Scientist: The target is a DUF2470 domain-containing protein from Stackebrandtia: MSNPFTPEVIAAITRHMNHDHGEDTLLICRGVGGHPDATAATMDTFDGDGADFTATVGGSPTTLRIPWSRPLTQRAEVRPEIVRIFHESRAKLGLAD

The starting nanobody, numbered sequentially along its chain, is: QVQLQESGGGLVQPGGSLRLSCAASGRTFSRFIASWFRQAPGKEREFVAVADLADDVAFYADSVQGRFTVSRDDAKNTVYLQMNSLKPEDTAVYYCAILTDSDSLLGFSYWGQGTQVTVSS

Predicted structure:
């Protein structure tokens, strides 16, 4: 049940996604997250099994969870897995890489 | 500046194997995320694999999971894509790309020119 990631690691990664990659976070929620009409998104938190996001859909907040492709236990796994999810989301939306 | 050069492509029969190389020049990286993409004729470029090779971490597109493996040789500043059990649908130009030690998580700073892989009997 315990989260393998410390609060410090979670805060660093979510802050980076929200402050530096807000458009990428939005694309993830639009694609893999299943809300193609979302207009804004934040990455809220994550654990060993997935990540939780809030997307703005029709002007209202909608929470969603995206599972990892496999359980993660190391900080070094999170960044590559987010990159994988991002490209899967772009493919679902018909966007070129 | 960094330059990437892919090599190792070619013609191979279904079920065969190839190893692609992506050599980086210009500077040595202490840490980077390496990715492979491919583009088949008339199709959009698609994701193949991503790895943080300093920590031996890799993730793959579903279509290649279990058949392709990313690795590196730090001494040669080179990233590899080992492709096994090749299928005709793996036919594409393969590109490598890297994220360097910048703060960007999702922007690839450098791209190679591509190497052709053709799987045909």
């Amino acid at each position: 049940m315990s989260n393998p990631f410390t609060p410090e690691v979670i805060a660093a990664i979510t802050r980076h996604m929200n402050h530096d990659h807000g458009e990428d976070t939005l694309l993830i929620c639009r694609g893999v997250g299943g809300h193609p009409d979302a207009t804004a998104a934040t990455m809220d938190t994550f654990d060993g099994d997935g990540a939780d996001f809030t997307a703005t859909v029709g002007g209202s907040p909608t929470t969603l969870r995206i599972p990892w492709s496999r359980p993660l236990t190391q900080r070094a796994e999170v960044r590559p897995e987010i990159v994988r999810i991002f490209h899967e989301s772009r493919a679902k939306l018909g966007l070129a890489d | 500046q960094v330059q990437l050069q892919e090599s190792g492509g070619g013609l191979v029969q279904p079920g065969g194997s190839l190893r692609l190389s992506c050599a980086a020049s210009g500077r040595t990286f202490s840490r980077f995320i390496a990715s492979w993409f491919r583009q088949a004729p008339g199709k959009e470029r698609e994701f193949v694999a991503v790895a943080d090779l300093a920590d031996d971490v890799a993730f793959y597109a579903d279509s290649v999971q279990g058949r392709f493996t990313v690795s590196r040789d730090d001494a040669k500043n080179t990233v590899y894509l080992q492709m096994n059990s090749l299928k005709p649908e793996d036919t594409a130009v393969y590109y490598c790309a890297i994220l360097t030690d910048s703060d960007s998580l999702l922007g690839f700073s450098y791209w190679g020119q591509g190497t052709q892989v053709t799987v045909s009997s």

Colleague: Every structure and outcome here comes from a prediction model, with nothing measured experimentally.

Scientist: The binder's L99, in CDR3, only grazes target R79 and V83. Should I prioritize L99E when choosing which binders to make?

Colleague: No, deprioritize it; predicted binding falls. The model cannot place this candidate reliably, so there are no contacts to explain why.

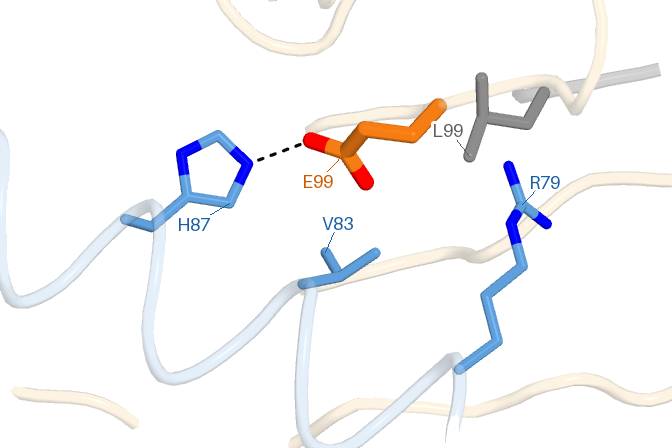
L99E near target R79, V83 and H87, with the old side chain gray, the new one orange and target residues blue. Only one of the repeated predictions is pictured each time, with dashes for its possible hydrogen bonds; a bond that most other predictions lack is treated as absent in the text.

Scientist: CDR3's L106 rests against target M17, H21, D24, I82, V83 and F86. Tell me plainly whether L106G helps or harms binding.

Colleague: It helps in the prediction, and this becomes the parent sequence. Glycine only brushes target F86 and H87, but neighboring binder L105 gains contact with target F86 and a backbone hydrogen bond to D24. Removing the side chain may let the loop resettle, outweighing contacts lost by binder V57 and S104.

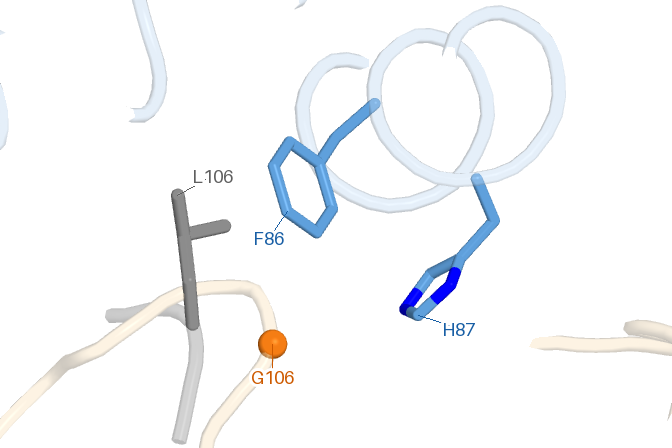
L106G near target F86 and H87, with the old binder overlaid on the new pose.

Scientist: CDR1's I33 touches target R79 and P80, while binder G106 lies near target F86 and H87. Can you tell me whether I33D+G106N improves or worsens binding?

Colleague: It greatly worsens predicted binding, although D33 forms a salt bridge with target R79 and N106 meets target F86 and R90. Losing either a hydrophobic contact or glycine's flexibility could be responsible.

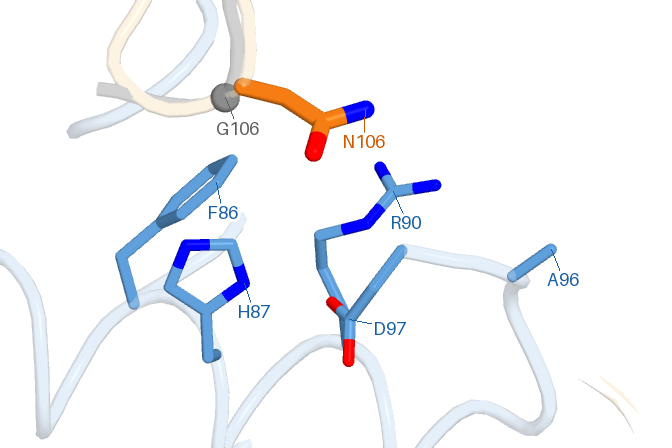
G106N with target F86, H87, R90, A96 and D97.

Scientist: So if I introduce G106R alone, replacing that lightly touching glycine, does binding go down?

Colleague: Yes, it is predicted to drop sharply. Arginine forms salt bridges with target E23 and D24 and touches F86, while binder E44 loses target A96. The loop probably benefits more from glycine's small size and backbone freedom than from added charge pairs.

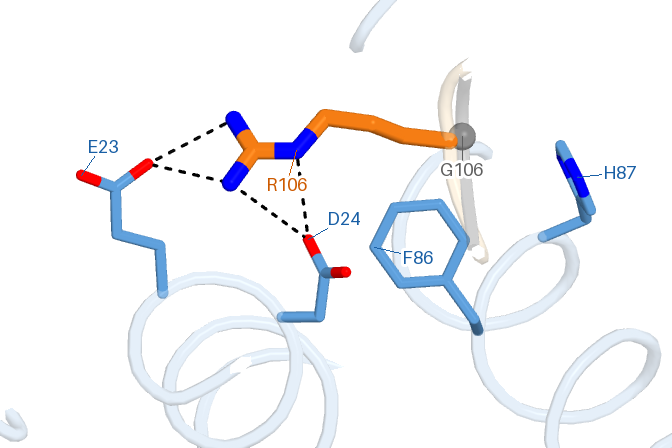
G106R with target E23, D24, F86 and H87.

Scientist: CDR3's D103 has a backbone hydrogen bond to target H21. Should I prioritize D103S?

Colleague: No particular reason; computed binding is about the same, so the parent sequence stays. Serine sits loosely by target D20, H21 and D24, and binder I33 loses target P80. The lost hydrogen bond seems to matter little.

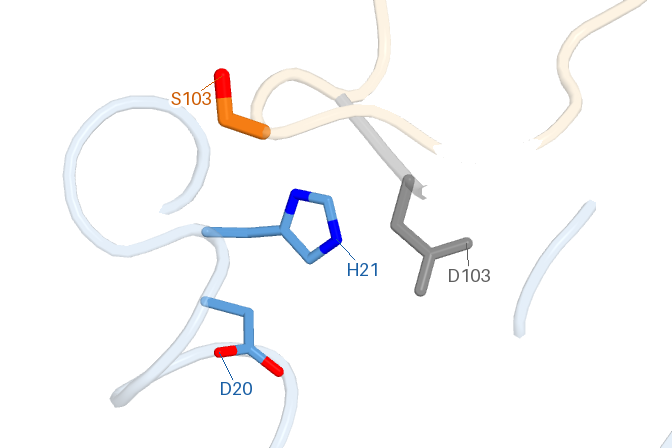
D103S near target D20 and H21, with the old binder overlaid on the new pose.

Scientist: CDR2's F59 nestles among target R70, L72, E77, P80, E81 and R84. Tell me plainly whether F59Y helps or harms.

Colleague: It severely harms predicted binding, and no dependable bound arrangement emerges. Tyrosine adds only a hydroxyl, so this site may have little tolerance for extra size or polarity.

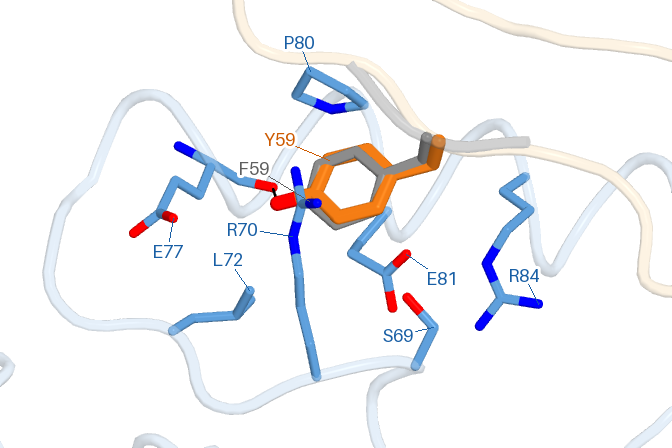
F59Y with target R70, L72, E77, P80, E81 and R84.

Scientist: CDR3's F108 now only skims target V83 and H87. Does F108Y improve or worsen binding?

Colleague: It improves modelled binding and joins the parent sequence. Tyrosine lies against target H87 and hydrogen-bonds to it, while binder V57 regains target A76 and P80. Here the added hydroxyl probably pays off because it finds a polar partner.

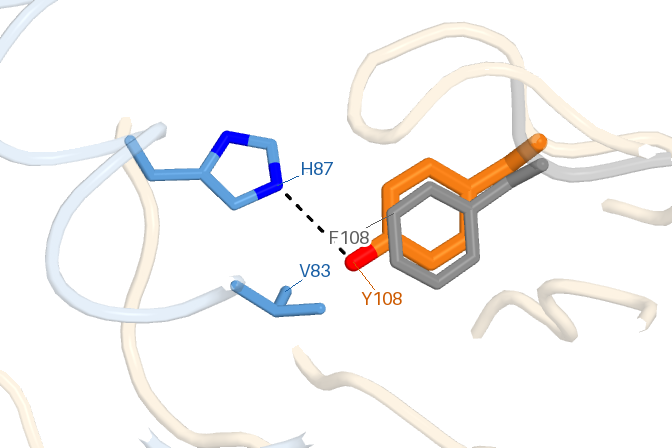
F108Y with target V83 and H87.

Scientist: CDR2's D55 touches target A76, and CDR3's T100 has a backbone hydrogen bond to target R79. If I introduce D55V+T100D, does binding go down?

Colleague: No, it holds steady in the prediction, and neither change is kept. Both contacts survive, suggesting that they depend little on these side chains. Binder D103 gains a backbone hydrogen bond to target H21, while binder V57 loses target A76.

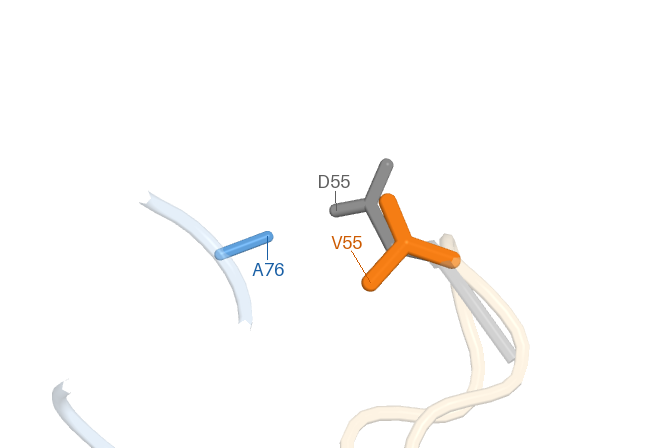
D55V beside target A76.

Scientist: Binder L99 still only grazes target R79 and V83. Should I prioritize L99E on the current parent sequence?

Colleague: No; expected binding falls steeply. Glutamate makes a salt bridge with target R79, and binder L105 gains target H21, but binder V57 loses target A76 and P80. With both candidates faring poorly, I suspect that partly burying a charge near hydrophobic target V83 costs more than a salt bridge repays.

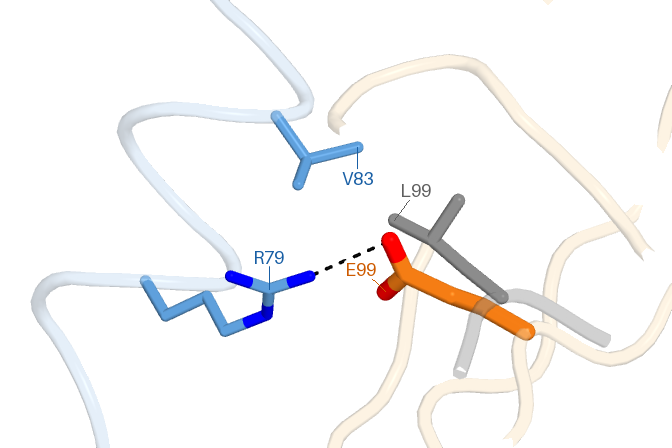
L99E with target R79 and V83.

Scientist: Binder I33 now leans on target R79. Plainly, does I33Y help or harm?

Colleague: Neither, really, by the prediction, so I33 stays. Tyrosine reaches target R79 and P80, and binder L99 gains target V83, while binder V57 loses target A76. There appears to be room for a ring but little reward for one.

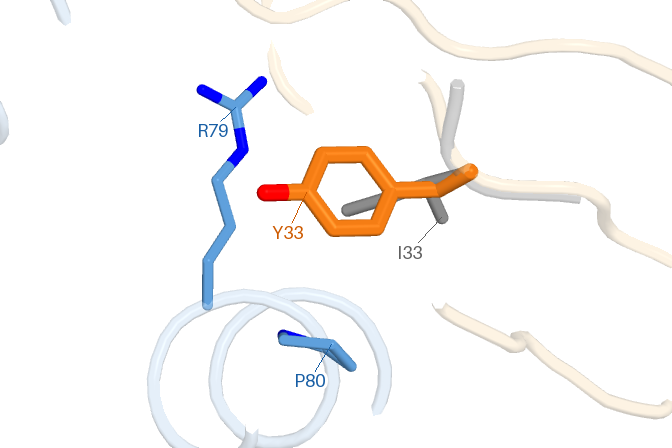
I33Y with target R79 and P80.

Scientist: CDR3's D101 forms a salt bridge with target R79. Can you tell me whether D101G improves or worsens binding?

Colleague: Neither; it looks neutral in the model and is not carried forward. Glycine hardly reaches target R79, and binder V57 loses target A76. The salt bridge may contribute little, as often happens when water competes for both charges.

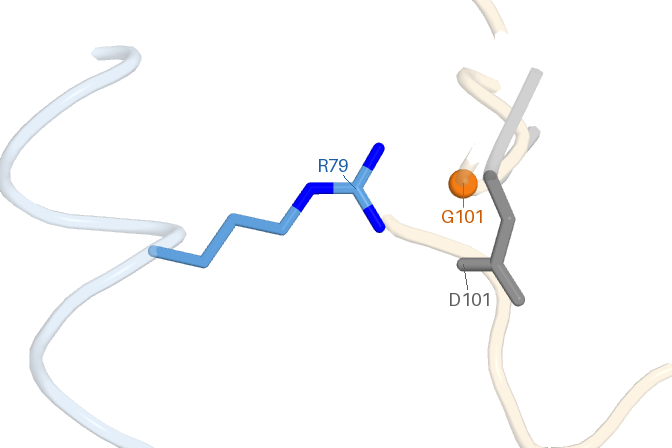
D101G beside target R79.

Scientist: Binder F59 occupies its site around target P80 and R84, while binder L105 touches target D24 and F86. So with F59W+L105Y, does binding go down?

Colleague: Yes, predicted binding drops a long way, and the binder's placement becomes uncertain. Either larger ring might crowd its site, but this candidate cannot separate their effects.

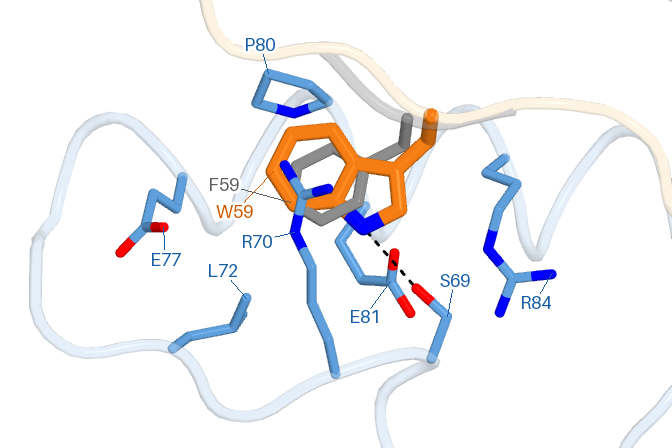
F59W with target R70, L72, E77, P80, E81 and R84.

Scientist: CDR2's V57 sits against target A76, E77 and P80. Should I prioritize V57L?

Colleague: No, deprioritize it; computed binding falls sharply. Leucine keeps target A76 and E77 but loses P80, and a like-charge pairing of binder D62 with target E88 disappears. Compact valine may fit this helix better, though the contacts hardly explain so large a loss.

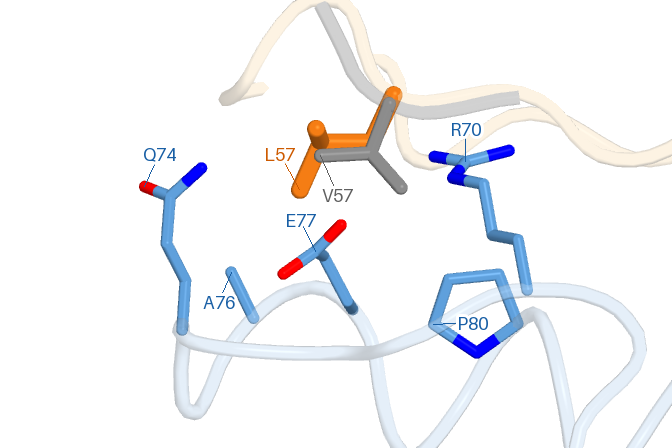
V57L with target R70, Q74, A76, E77 and P80.

Scientist: Back to binder F59, among target R70, L72, E77, P80, E81 and R84. Tell me whether F59L helps or harms.

Colleague: It harms predicted binding badly. Leucine retains target P80, E81 and R84 but no longer reaches R70, L72 or E77. Hydrophobicity alone seems insufficient; spanning this site probably takes phenylalanine's broad, flat ring.

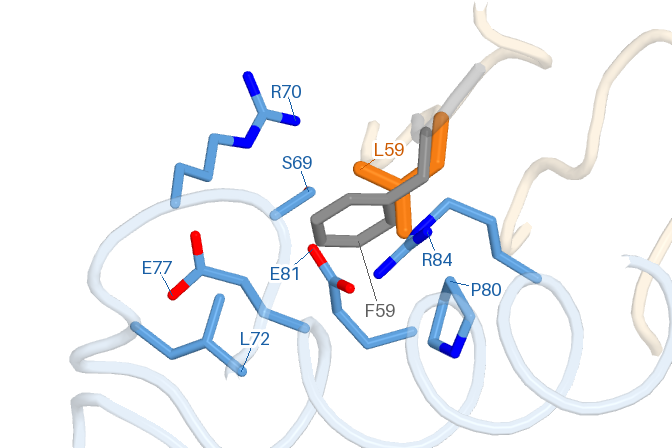
F59L with target R70, L72, E77, P80, E81 and R84.

Scientist: Binder D103 lightly brushes target H21 and R79. Binder L105 contacts target F86 and D24, with a backbone hydrogen bond to the latter. Does D103S+L105F improve or worsen binding?

Colleague: It improves predicted binding, and both changes enter the parent sequence. F105 keeps leucine's interactions and adds target M17, H21, I82 and V83, covering the patch that binder L106 originally occupied. S103 only skirts target D20, H21 and D24, and binder V50 gains target R84. Since D103S alone is neutral on an earlier parent sequence, the ring filling this largely hydrophobic patch is the likelier cause, though L105F is not tested alone.

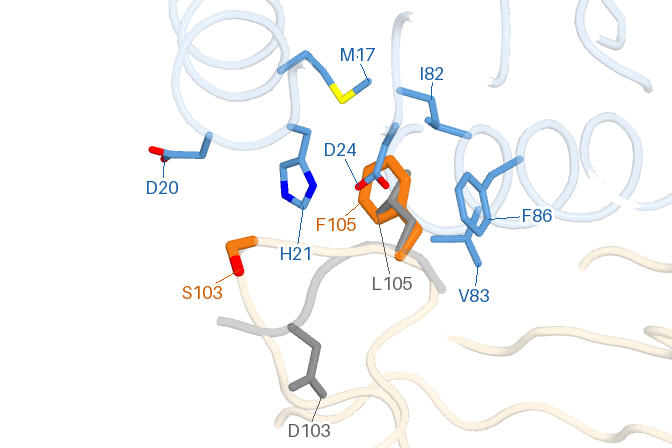
D103S+L105F with target M17, D20, H21, D24, I82, V83 and F86.

Scientist: Binder F59 keeps its usual neighbors, and CDR3's S104 scarcely meets target H21 and D24. If I introduce F59Y+S104A, does binding go down?

Colleague: Yes, it drops heavily in the model. Tyrosine trades its packing against target E77 for a hydrogen bond to that residue's backbone, while alanine remains as peripheral as serine. Given its earlier result alone, F59Y is the main suspect, despite the new bond.

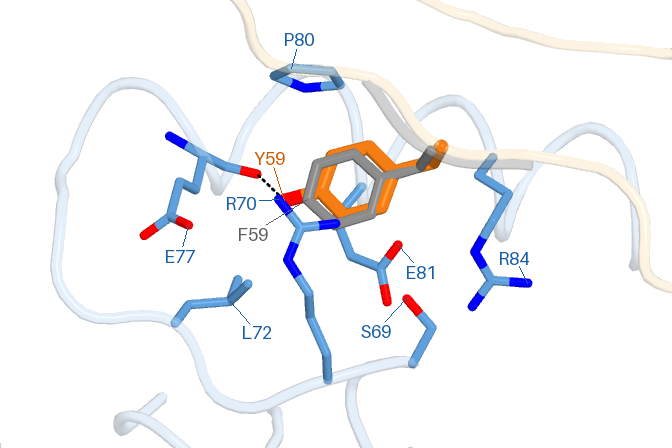
F59Y among target S69, R70, L72, E77, P80, E81 and R84.

Scientist: Binder S103 makes only glancing contact with target D20, H21 and D24. Should I prioritize S103F?

Colleague: No; predicted binding falls, so serine stays. Phenylalanine engages those residues no more closely. A large hydrophobic ring is probably left exposed at this polar edge, where aspartate and serine are both comfortable.

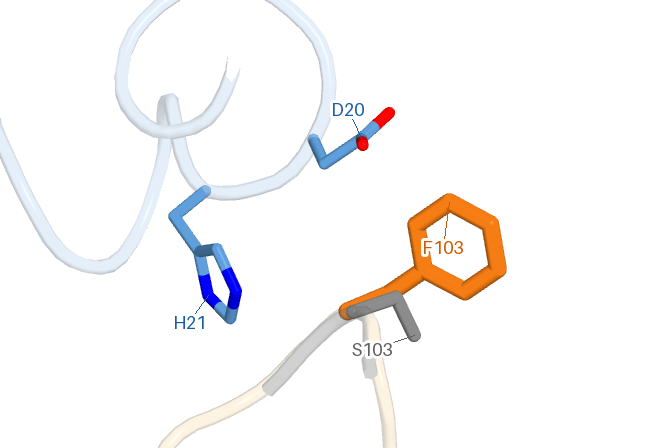
S103F near target D20 and H21.

Scientist: Which candidate is best overall?

Colleague: The one carrying D103S+L105F+L106G+F108Y, which has a confidently modelled interface and is predicted to bind far better than the start: QVQLQESGGGLVQPGGSLRLSCAASGRTFSRFIASWFRQAPGKEREFVAVADLADDVAFYADSVQGRFTVSRDDAKNTVYLQMNSLKPEDTAVYYCAILTDSSSFGGYSYWGQGTQVTVSS

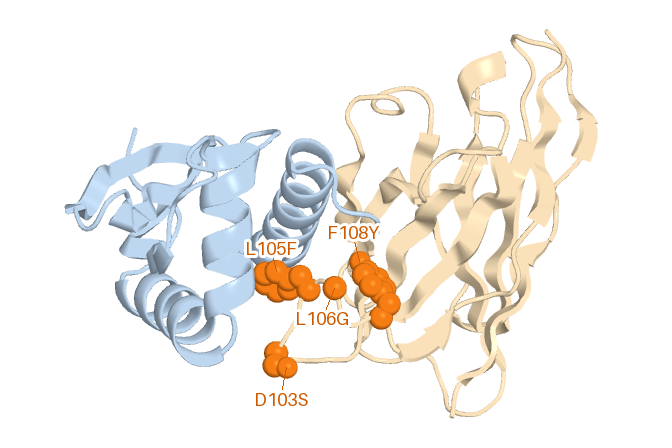
The final complex, with the target pale blue, the binder pale orange and side chains that differ from the start as orange spheres.

Scientist: What does this target want from a binder?

Colleague: The predictions favor aromatic side chains matched closely to their sites. On the binder, that means phenylalanine at 59 against the target surface around L72, P80 and R84, phenylalanine at 105 over target M17, I82, V83 and F86, and tyrosine at 108 hydrogen-bonding to target H87. They also favor compact valine at binder position 57 and glycine at 106, which probably lets its neighbor settle in. Binder framework residues F37 and F47 extend the interface around target H87.

Binder positions 33, 55, 100 and 101 tolerate some substitution, and 103 accepts serine or aspartate. The predictions argue against replacing F59, lengthening V57, putting glutamate at 99, restoring bulk at 106 or placing a hydrophobic ring at 103. Every candidate that adds a salt bridge fares worse, so close fit looks more promising here than extra charge pairs.